The target was an HK97 gp10 family phage protein from Actinomycetes.

Target sequence: MARRSRLEGLGRALRAVERIPEAMNTARTEALHEWAENVQTTAEDKVPRDEGDLWQSLDHRVTEQYGRAEVGVWDPGQLEYALYVEKGTSSMADQPYLVPAFNEHRRQVVRTYRAAFRRHMGGGE

Starting minibinder: MKFVLSVRLLGSPKERKSELKYVEKYIRKVGKEYSEKEIKKILKKLEKAVKKLDKEQAKKDKKYRKKYPDDDDGLSESVRVEER

Folding the sequences together gives this model.
């Protein structure tokens, strides 16, 4: 009983090592998508209410094969607007929305990744 | 052209090393009751997997640098404000 139990535990450990590449890829994807969604939602909440076109232009993109997530504005018609609101002008005070949203979730991407990786490796048993 | 902030995850050898230390700790926890010979077998397999992951990640990093030649320092939580 005890000797066979040890061999079964060794088998589980060896199988866990074999899952490392898939677990890392899956955890990375989950963390990037969750981060991007949260930052976009937070940024949308921070955009001034009278900037409705800017609010609607916020988006996110995840490039899974490169482990990258982006949040912001891609619409050419809104790019100057996005900059003016975030950084202000000589005649307008800044009303930052994107940088604060990023800062609120700055550490989330690593925490989410680690939790997901542990889950996929079976560490939550 | 875009106005974005970005993050990369597991883009540097330092970050990969940190996460693989967690895997090693997990393997030692599961194998705590095993002989040293059994533990060495598991750790040797882990070392082999790490070398494979490092090679695969190096290829992805190379492709990433070609697509995004900006001054990404390779941190997983790096912040970039990209303007054109």
């Amino acid at each position: 009983m005890a000797r066979r139990s040890r061999l079964e535990g060794l088998g589980r450990a060896l199988r866990a090592v074999e899952r490392i590449p898939e677990a890392m890829n899956t955890a990375r994807t989950e963390a990037l998508h969750e981060w991007a969604e949260n930052v976009q939602t937070t940024a949308e909440d921070k955009v001034p209410r009278d900037e409705g076109d800017l609010w609607q232009s916020l988006d996110h993109r995840v490039t899974e094969q490169y482990g990258r997530a982006e949040v912001g504005v891609w619409d050419p018609g809104q790019l100057e607007y996005a900059l003016y609101v975030e950084k202000g002008t000589s005649s307008m005070a800044d009303q930052p929305y994107l940088v604060p949203a990023f800062n609120e979730h700055r550490r989330q991407v690593v925490r989410t990744y680690r939790a997901a990786f542990r889950r996929h490796m079976g560490g939550g048993e | 052209m875009k106005f974005v902030l970005s993050v990369r995850l597991l883009g540097s050898p330092k970050e990969r090393k940190s996460e693989l230390k967690y895997v090693e700790k997990y393997i030692r926890k599961v194998g705590k009751e095993y002989s040293e010979k059994e533990i060495k077998k598991i750790l040797k397999k882990l070392e082999k997997a790490v070398k494979k992951l490092d090679k695969e990640q190096a290829k992805k990093d190379k492709k990433y640098r070609k697509k995004y030649p900006d001054d990404d320092d390779g941190l997983s939580e790096s912040v970039r404000v990209e303007e054109r």

All structures and outcomes described here were computed, and none was measured.

## Round 1: Leu5

Predicted affinity was essentially unaltered with lysine in place of Leu5. Lysine kept this strand position's backbone hydrogen bond to target Val71 and still lay against Leu98, Val99 and Phe102, perhaps because its long stem can mimic leucine. Only improvements were carried forward, so leucine stayed.

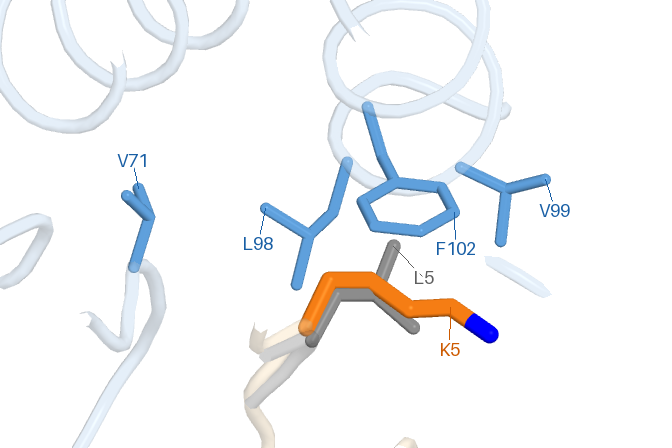
Lysine (orange) in place of Leu5 (gray), with target Val71, Leu98, Val99 and Phe102 (blue). Each close-up shows one of several predicted models, with close polar atoms joined by dashes; the text follows the consensus of the predictions, so the two can differ.

## Round 2: Phe3, Tyr26 and Ser78

Modeling suggested that the binder retained its affinity with leucine in place of Phe3, arginine in place of Tyr26 and leucine in place of Ser78. Leu3 lost target Glu86 and Leu98, Arg26 traded a hydrogen bond to target Met121 for a salt bridge to Glu125, and position 78 stayed off the interface. Opposing effects may have cancelled.

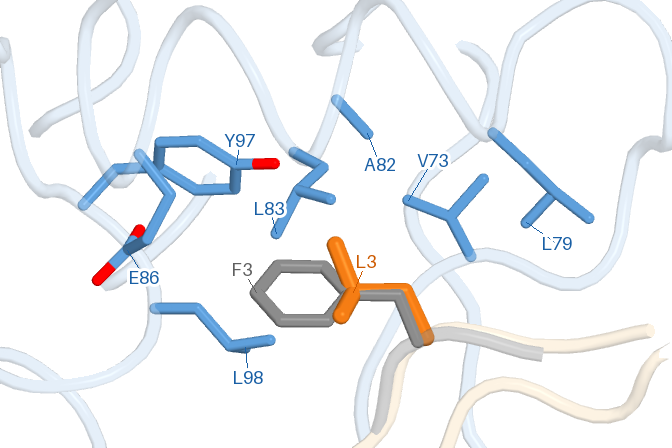
Leucine in place of Phe3, near target Ala82 and Leu83.

## Round 3: Val7

Introduced into the best design so far, isoleucine in place of Val7 produced no net change in predicted binding. The larger strand residue kept target Trp35 and the backbone bond to Ala69, and also reached Val109.

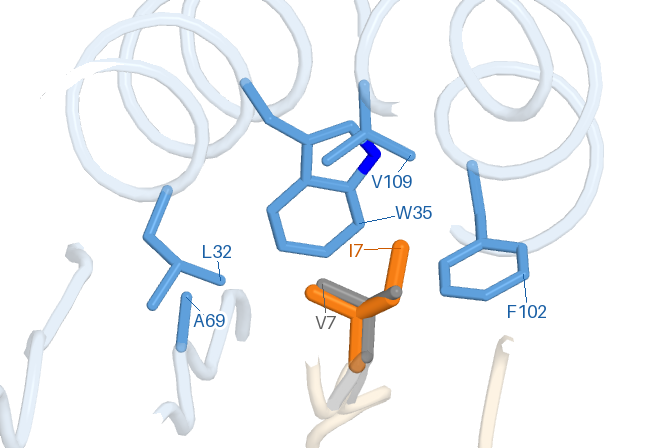
Isoleucine in place of Val7, near target Trp35 and Val109.

## Round 4: Val79

With tryptophan in place of Val79, predicted binding was on par with the best design so far. Both side chains met target Phe102 from a loop, and the larger ring found no additional partner.

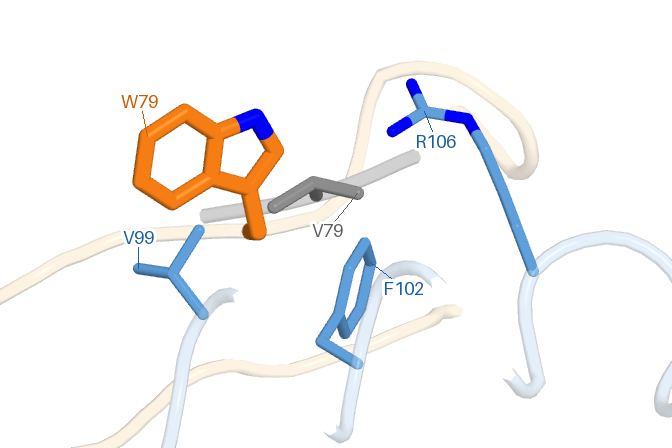
Tryptophan in place of Val79, beside target Phe102.

## Round 5: Lys45

Following a swap to glycine in place of Lys45, modeled binding was about the same. The binder's second helix lost a salt bridge to target Glu18, a pairing that apparently contributed little.

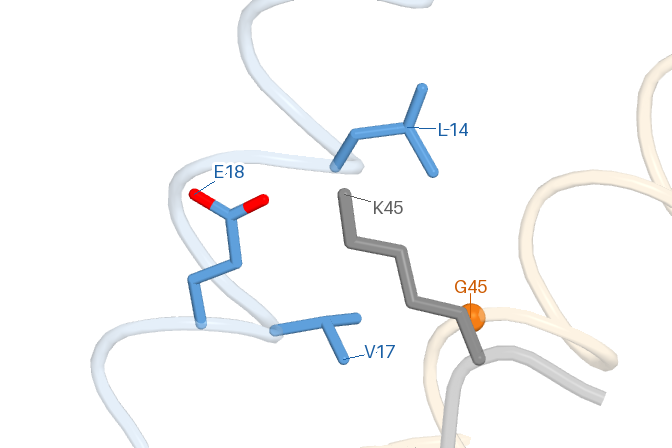
Glycine in place of Lys45, near target Glu18.

## Round 6: Arg8

Computed affinity held steady with asparagine in place of Arg8. The strand arginine had rested against target Arg68, which asparagine only grazed. Relief of like-charge repulsion may have offset the lost packing.

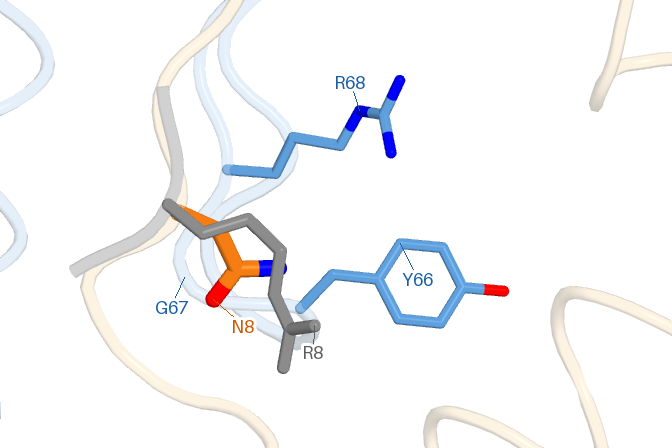
Asparagine in place of Arg8, near target Tyr66 and Arg68.

## Round 7: Tyr68

Modeling suggested that affinity was retained with phenylalanine in place of Tyr68. Neither ring made lasting contact with the target from this loop, so the hydroxyl seemed dispensable.

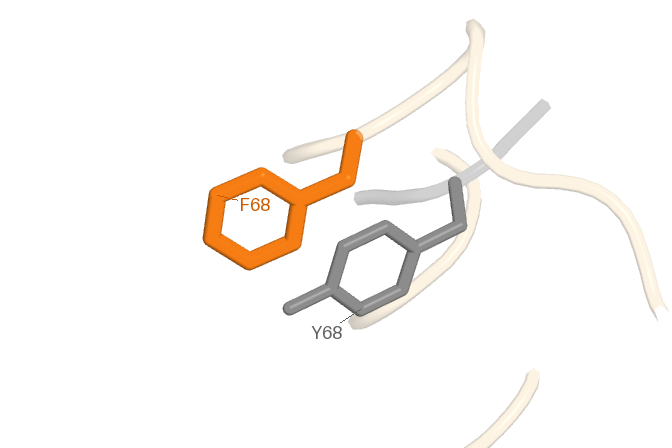
Phenylalanine in place of Tyr68, with the old binder overlaid on the new pose.

## Round 8: Leu9

In the best design so far, glutamate in place of Leu9 made no real difference to predicted binding. The strand lost its contacts here with target Arg28, Leu32, Val109 and Tyr113 but kept its backbone bond to Gly67, which may matter more than the side chain.

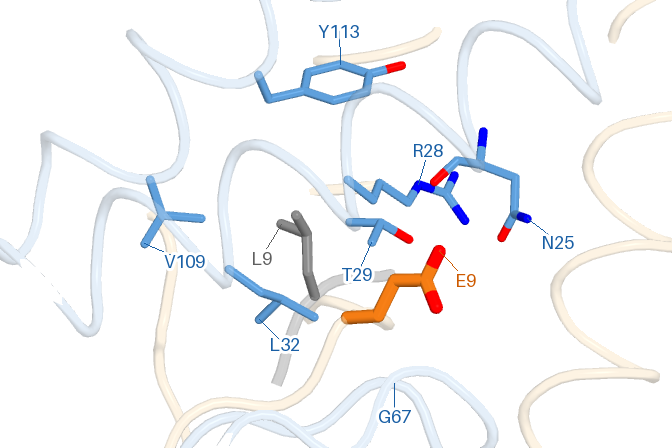
Glutamate in place of Leu9, near target Leu32, Gly67 and Tyr113.

## Round 9: Glu19

The variant with tryptophan in place of Glu19 was expected to bind about as tightly as the best design so far. This first-helix position exchanged target Tyr113 for Ile20 and Phe117, reasonable partners for an aromatic ring, though without net benefit.

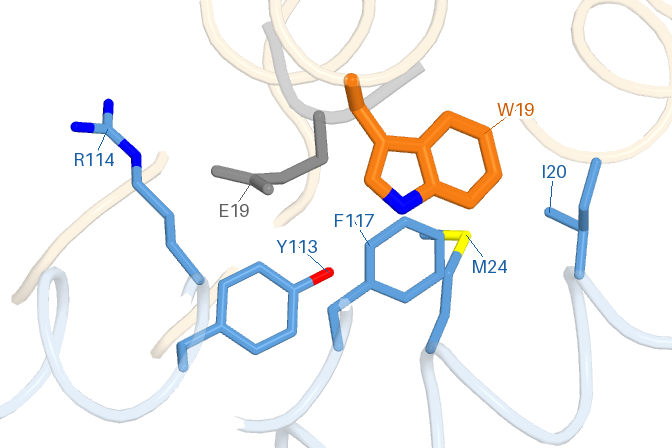
Tryptophan in place of Glu19, near target Ile20, Tyr113 and Phe117.

## Round 10: Phe3

With valine in place of Phe3, the complex showed unchanged predicted binding. This loop residue kept target Ala82, Leu83 and the backbone bond to Val73, while exchanging Glu86 and Leu98 for Leu79. A smaller hydrophobic group seemed sufficient.

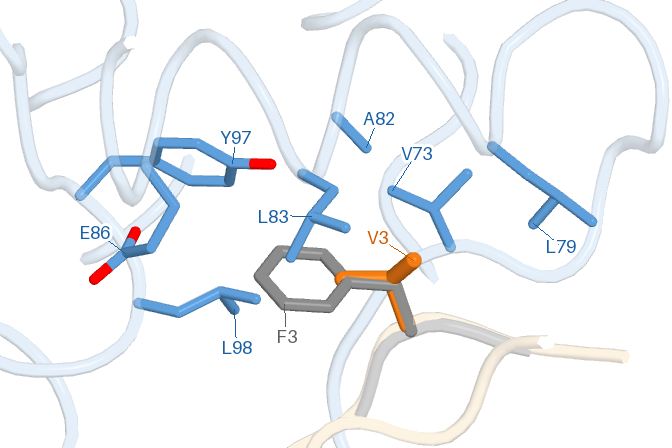
Valine in place of Phe3, near target Leu79, Ala82 and Leu83.

## Round 11: Leu53

Predicted affinity improved with tyrosine in place of Leu53. From the second helix, leucine had reached only target Pro21. Tyrosine also covered Met24 and Asn25 and hydrogen-bonded to the latter, suggesting that a ring with a polar tip suits this partly polar surface. Tyr53 was carried forward.

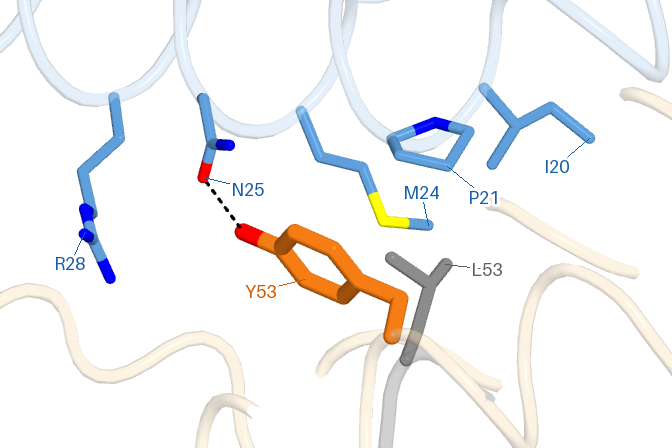
Tyrosine in place of Leu53, near target Pro21, Met24 and Asn25.

## Round 12: Phe3, Tyr53 and Tyr64

Modeling suggested that, with valine in place of Phe3, glycine in place of Tyr53 and glutamate in place of Tyr64, the binder lost a great deal of affinity. Val3 sat as it had when tolerated alone. Gly53 gave up target Pro21, Met24 and Asn25, while Glu64 kept target Tyr66 but lost Arg68. Glycine, which can also destabilize a helix, was a plausible cause, but was never tested alone.

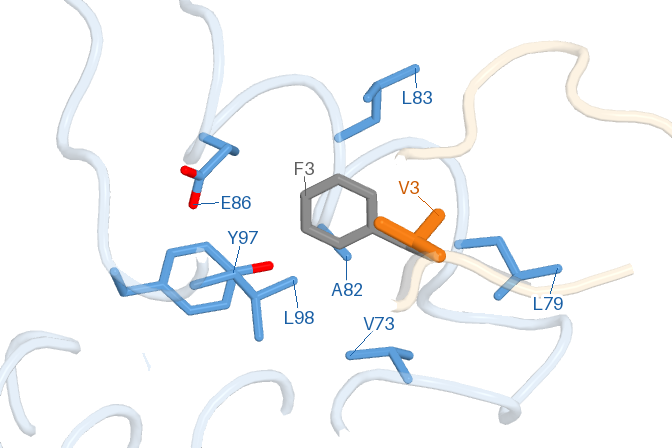
Valine in place of Phe3, near target Val73, Leu79 and Leu83.

## Round 13: Asp71

Introduced into the best design so far, phenylalanine in place of Asp71 probably weakened predicted binding. The third helix lost a salt bridge to target Arg68 and the ring found no steady partner, which could explain a decline.

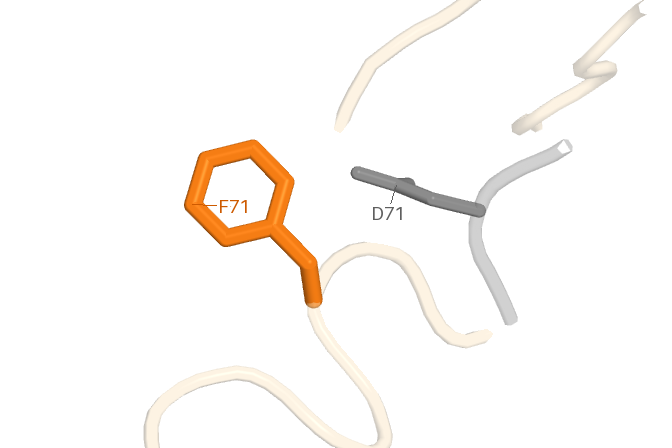
Phenylalanine in place of Asp71, with the old binder overlaid on the new pose.

## Round 14: Val7

With phenylalanine in place of Val7, computed binding roughly matched the best design so far. The ring kept target Trp35 and spread onto Ala36, Ala69, Val71 and Phe102. As with isoleucine, extra bulk was accommodated without reward.

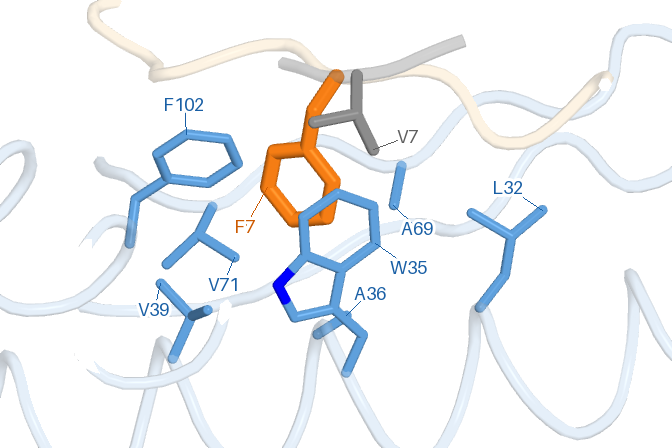
Phenylalanine in place of Val7, near target Trp35, Val71 and Phe102.

## Round 15: Val50

Following a swap to alanine in place of Val50, modeled binding was impaired. Valine had only brushed target Ile20 and Met24, so losing those contacts hardly explained the result. It may have helped support the binder's second helix, and it was retained.

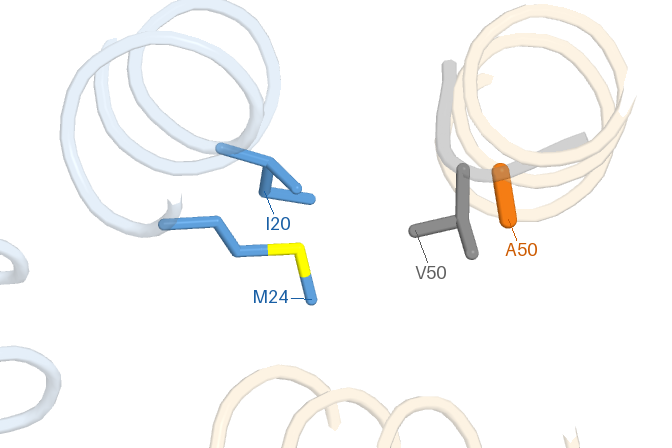
Alanine in place of Val50, near target Ile20 and Met24.

## Round 16: Tyr34

Predicted affinity rose greatly with leucine in place of Tyr34. This loop residue stayed against target Arg6 and Leu10 but lost Gly9 and its hydrogen bonds to the target backbone. Elsewhere, binder Glu33 settled against target Arg6, and binder Glu15 paired with target Arg114. The contacts did not readily explain so large a gain, though a compact side chain may seat the loop better. Leu34 was carried forward.

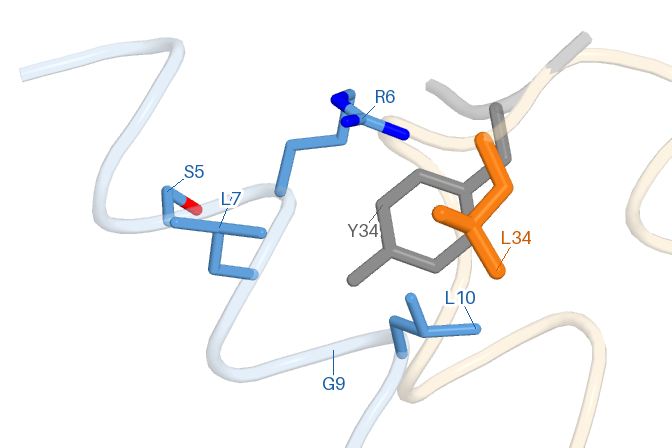
Leucine in place of Tyr34, near target Arg6 and Leu10.

## Round 17: Tyr22

Modeling suggested that the binder kept its affinity with aspartate in place of Tyr22. Tyrosine had leaned on target Arg118 from the first helix, whereas aspartate formed a salt bridge with it and touched Met121. Charge pairing may have compensated for the missing ring.

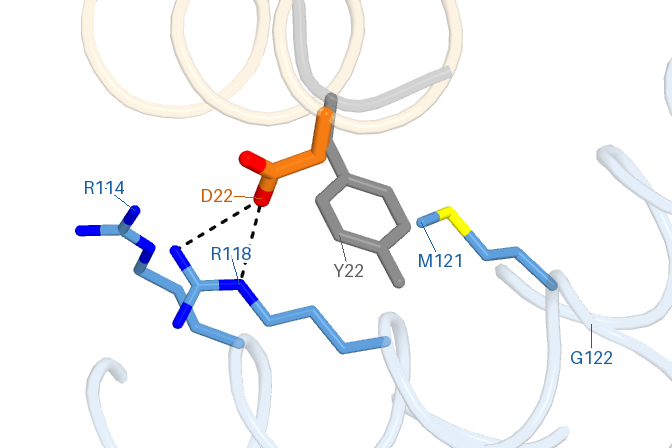
Aspartate in place of Tyr22, near target Arg118 and Met121.

## Round 18: Tyr53

Placed in the best design so far, aspartate in place of Tyr53 reduced predicted binding. It kept target Met24 and gained a salt bridge to Arg28, but lost Pro21 and Asn25. A short charged group apparently could not replace tyrosine's reach.

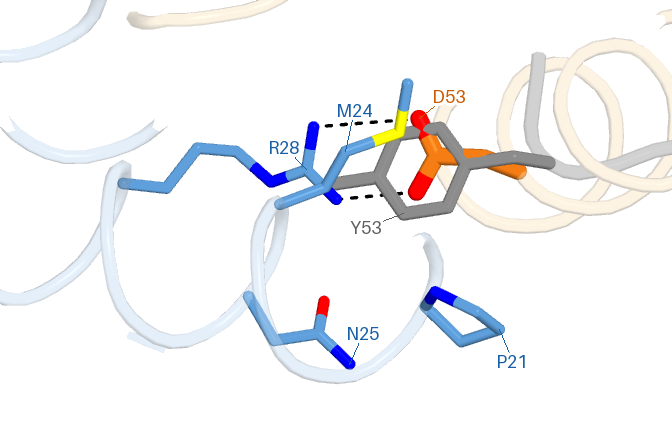
Aspartate in place of Tyr53, near target Met24, Asn25 and Arg28.

## Round 19: Ser6, Glu15 and Leu46

With valine in place of Ser6, leucine in place of Glu15 and alanine in place of Leu46, predicted binding was tighter than in the best design so far. Val6, a good strand former, stayed against target Glu70. Leu15, in the first helix, traded a salt bridge to target Arg114 for hydrophobic contact with Tyr113. Ala46, in the second, only skimmed target Val17 and Ile20, where leucine had pressed against Ile20. All three swaps were kept, and none could be credited separately.

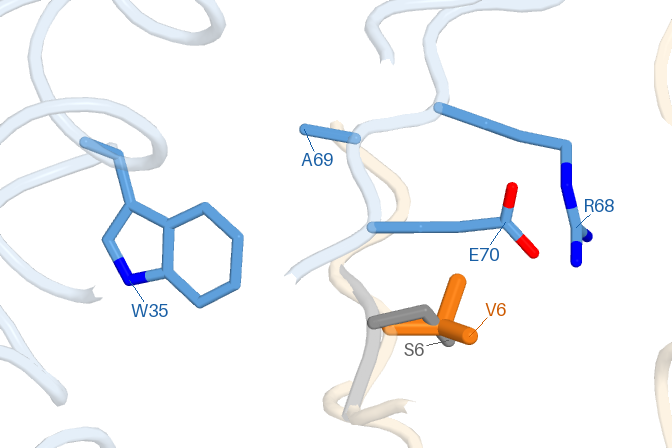
Valine in place of Ser6, near target Glu70.

## The best design

The best design combined Val6, Leu15, Leu34, Ala46 and Tyr53, and was predicted to bind far better than the start.

Final sequence: MKFVLVVRLLGSPKLRKSELKYVEKYIRKVGKELSEKEIKKILKKAEKAVKKYDKEQAKKDKKYRKKYPDDDDGLSESVRVEER

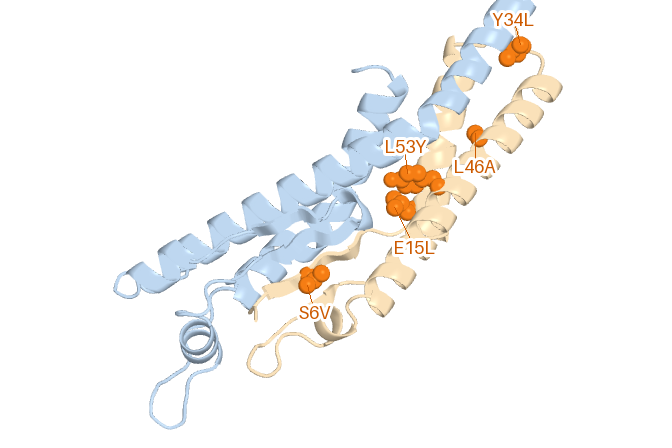
The final complex, with the target pale blue, the binder pale orange and the swapped side chains as orange spheres.

## What the target wants

The predictions favored a binder that pairs its backbone at positions 3, 5, 7 and 9 with target Val73, Val71, Ala69 and Gly67. Side chains there were forgiving, and added bulk at position 7 brought no advantage. Along the first helix, binder Leu15, Glu19, Tyr22 and Val23 covered target Tyr113, Phe117 and Arg118, with 19 and 22 accepting quite different chemistry.

The clearest preferences were for tyrosine at binder position 53, across target Pro21, Met24 and Asn25, and for leucine over tyrosine at 34, against target Leu10. Val6, Leu15 and Ala46 were favored as a set. The predictions argued against a tiny or short acidic residue at 53, against trimming Val50 and, less firmly, against replacing Asp71 with a hydrophobic ring near target Arg68.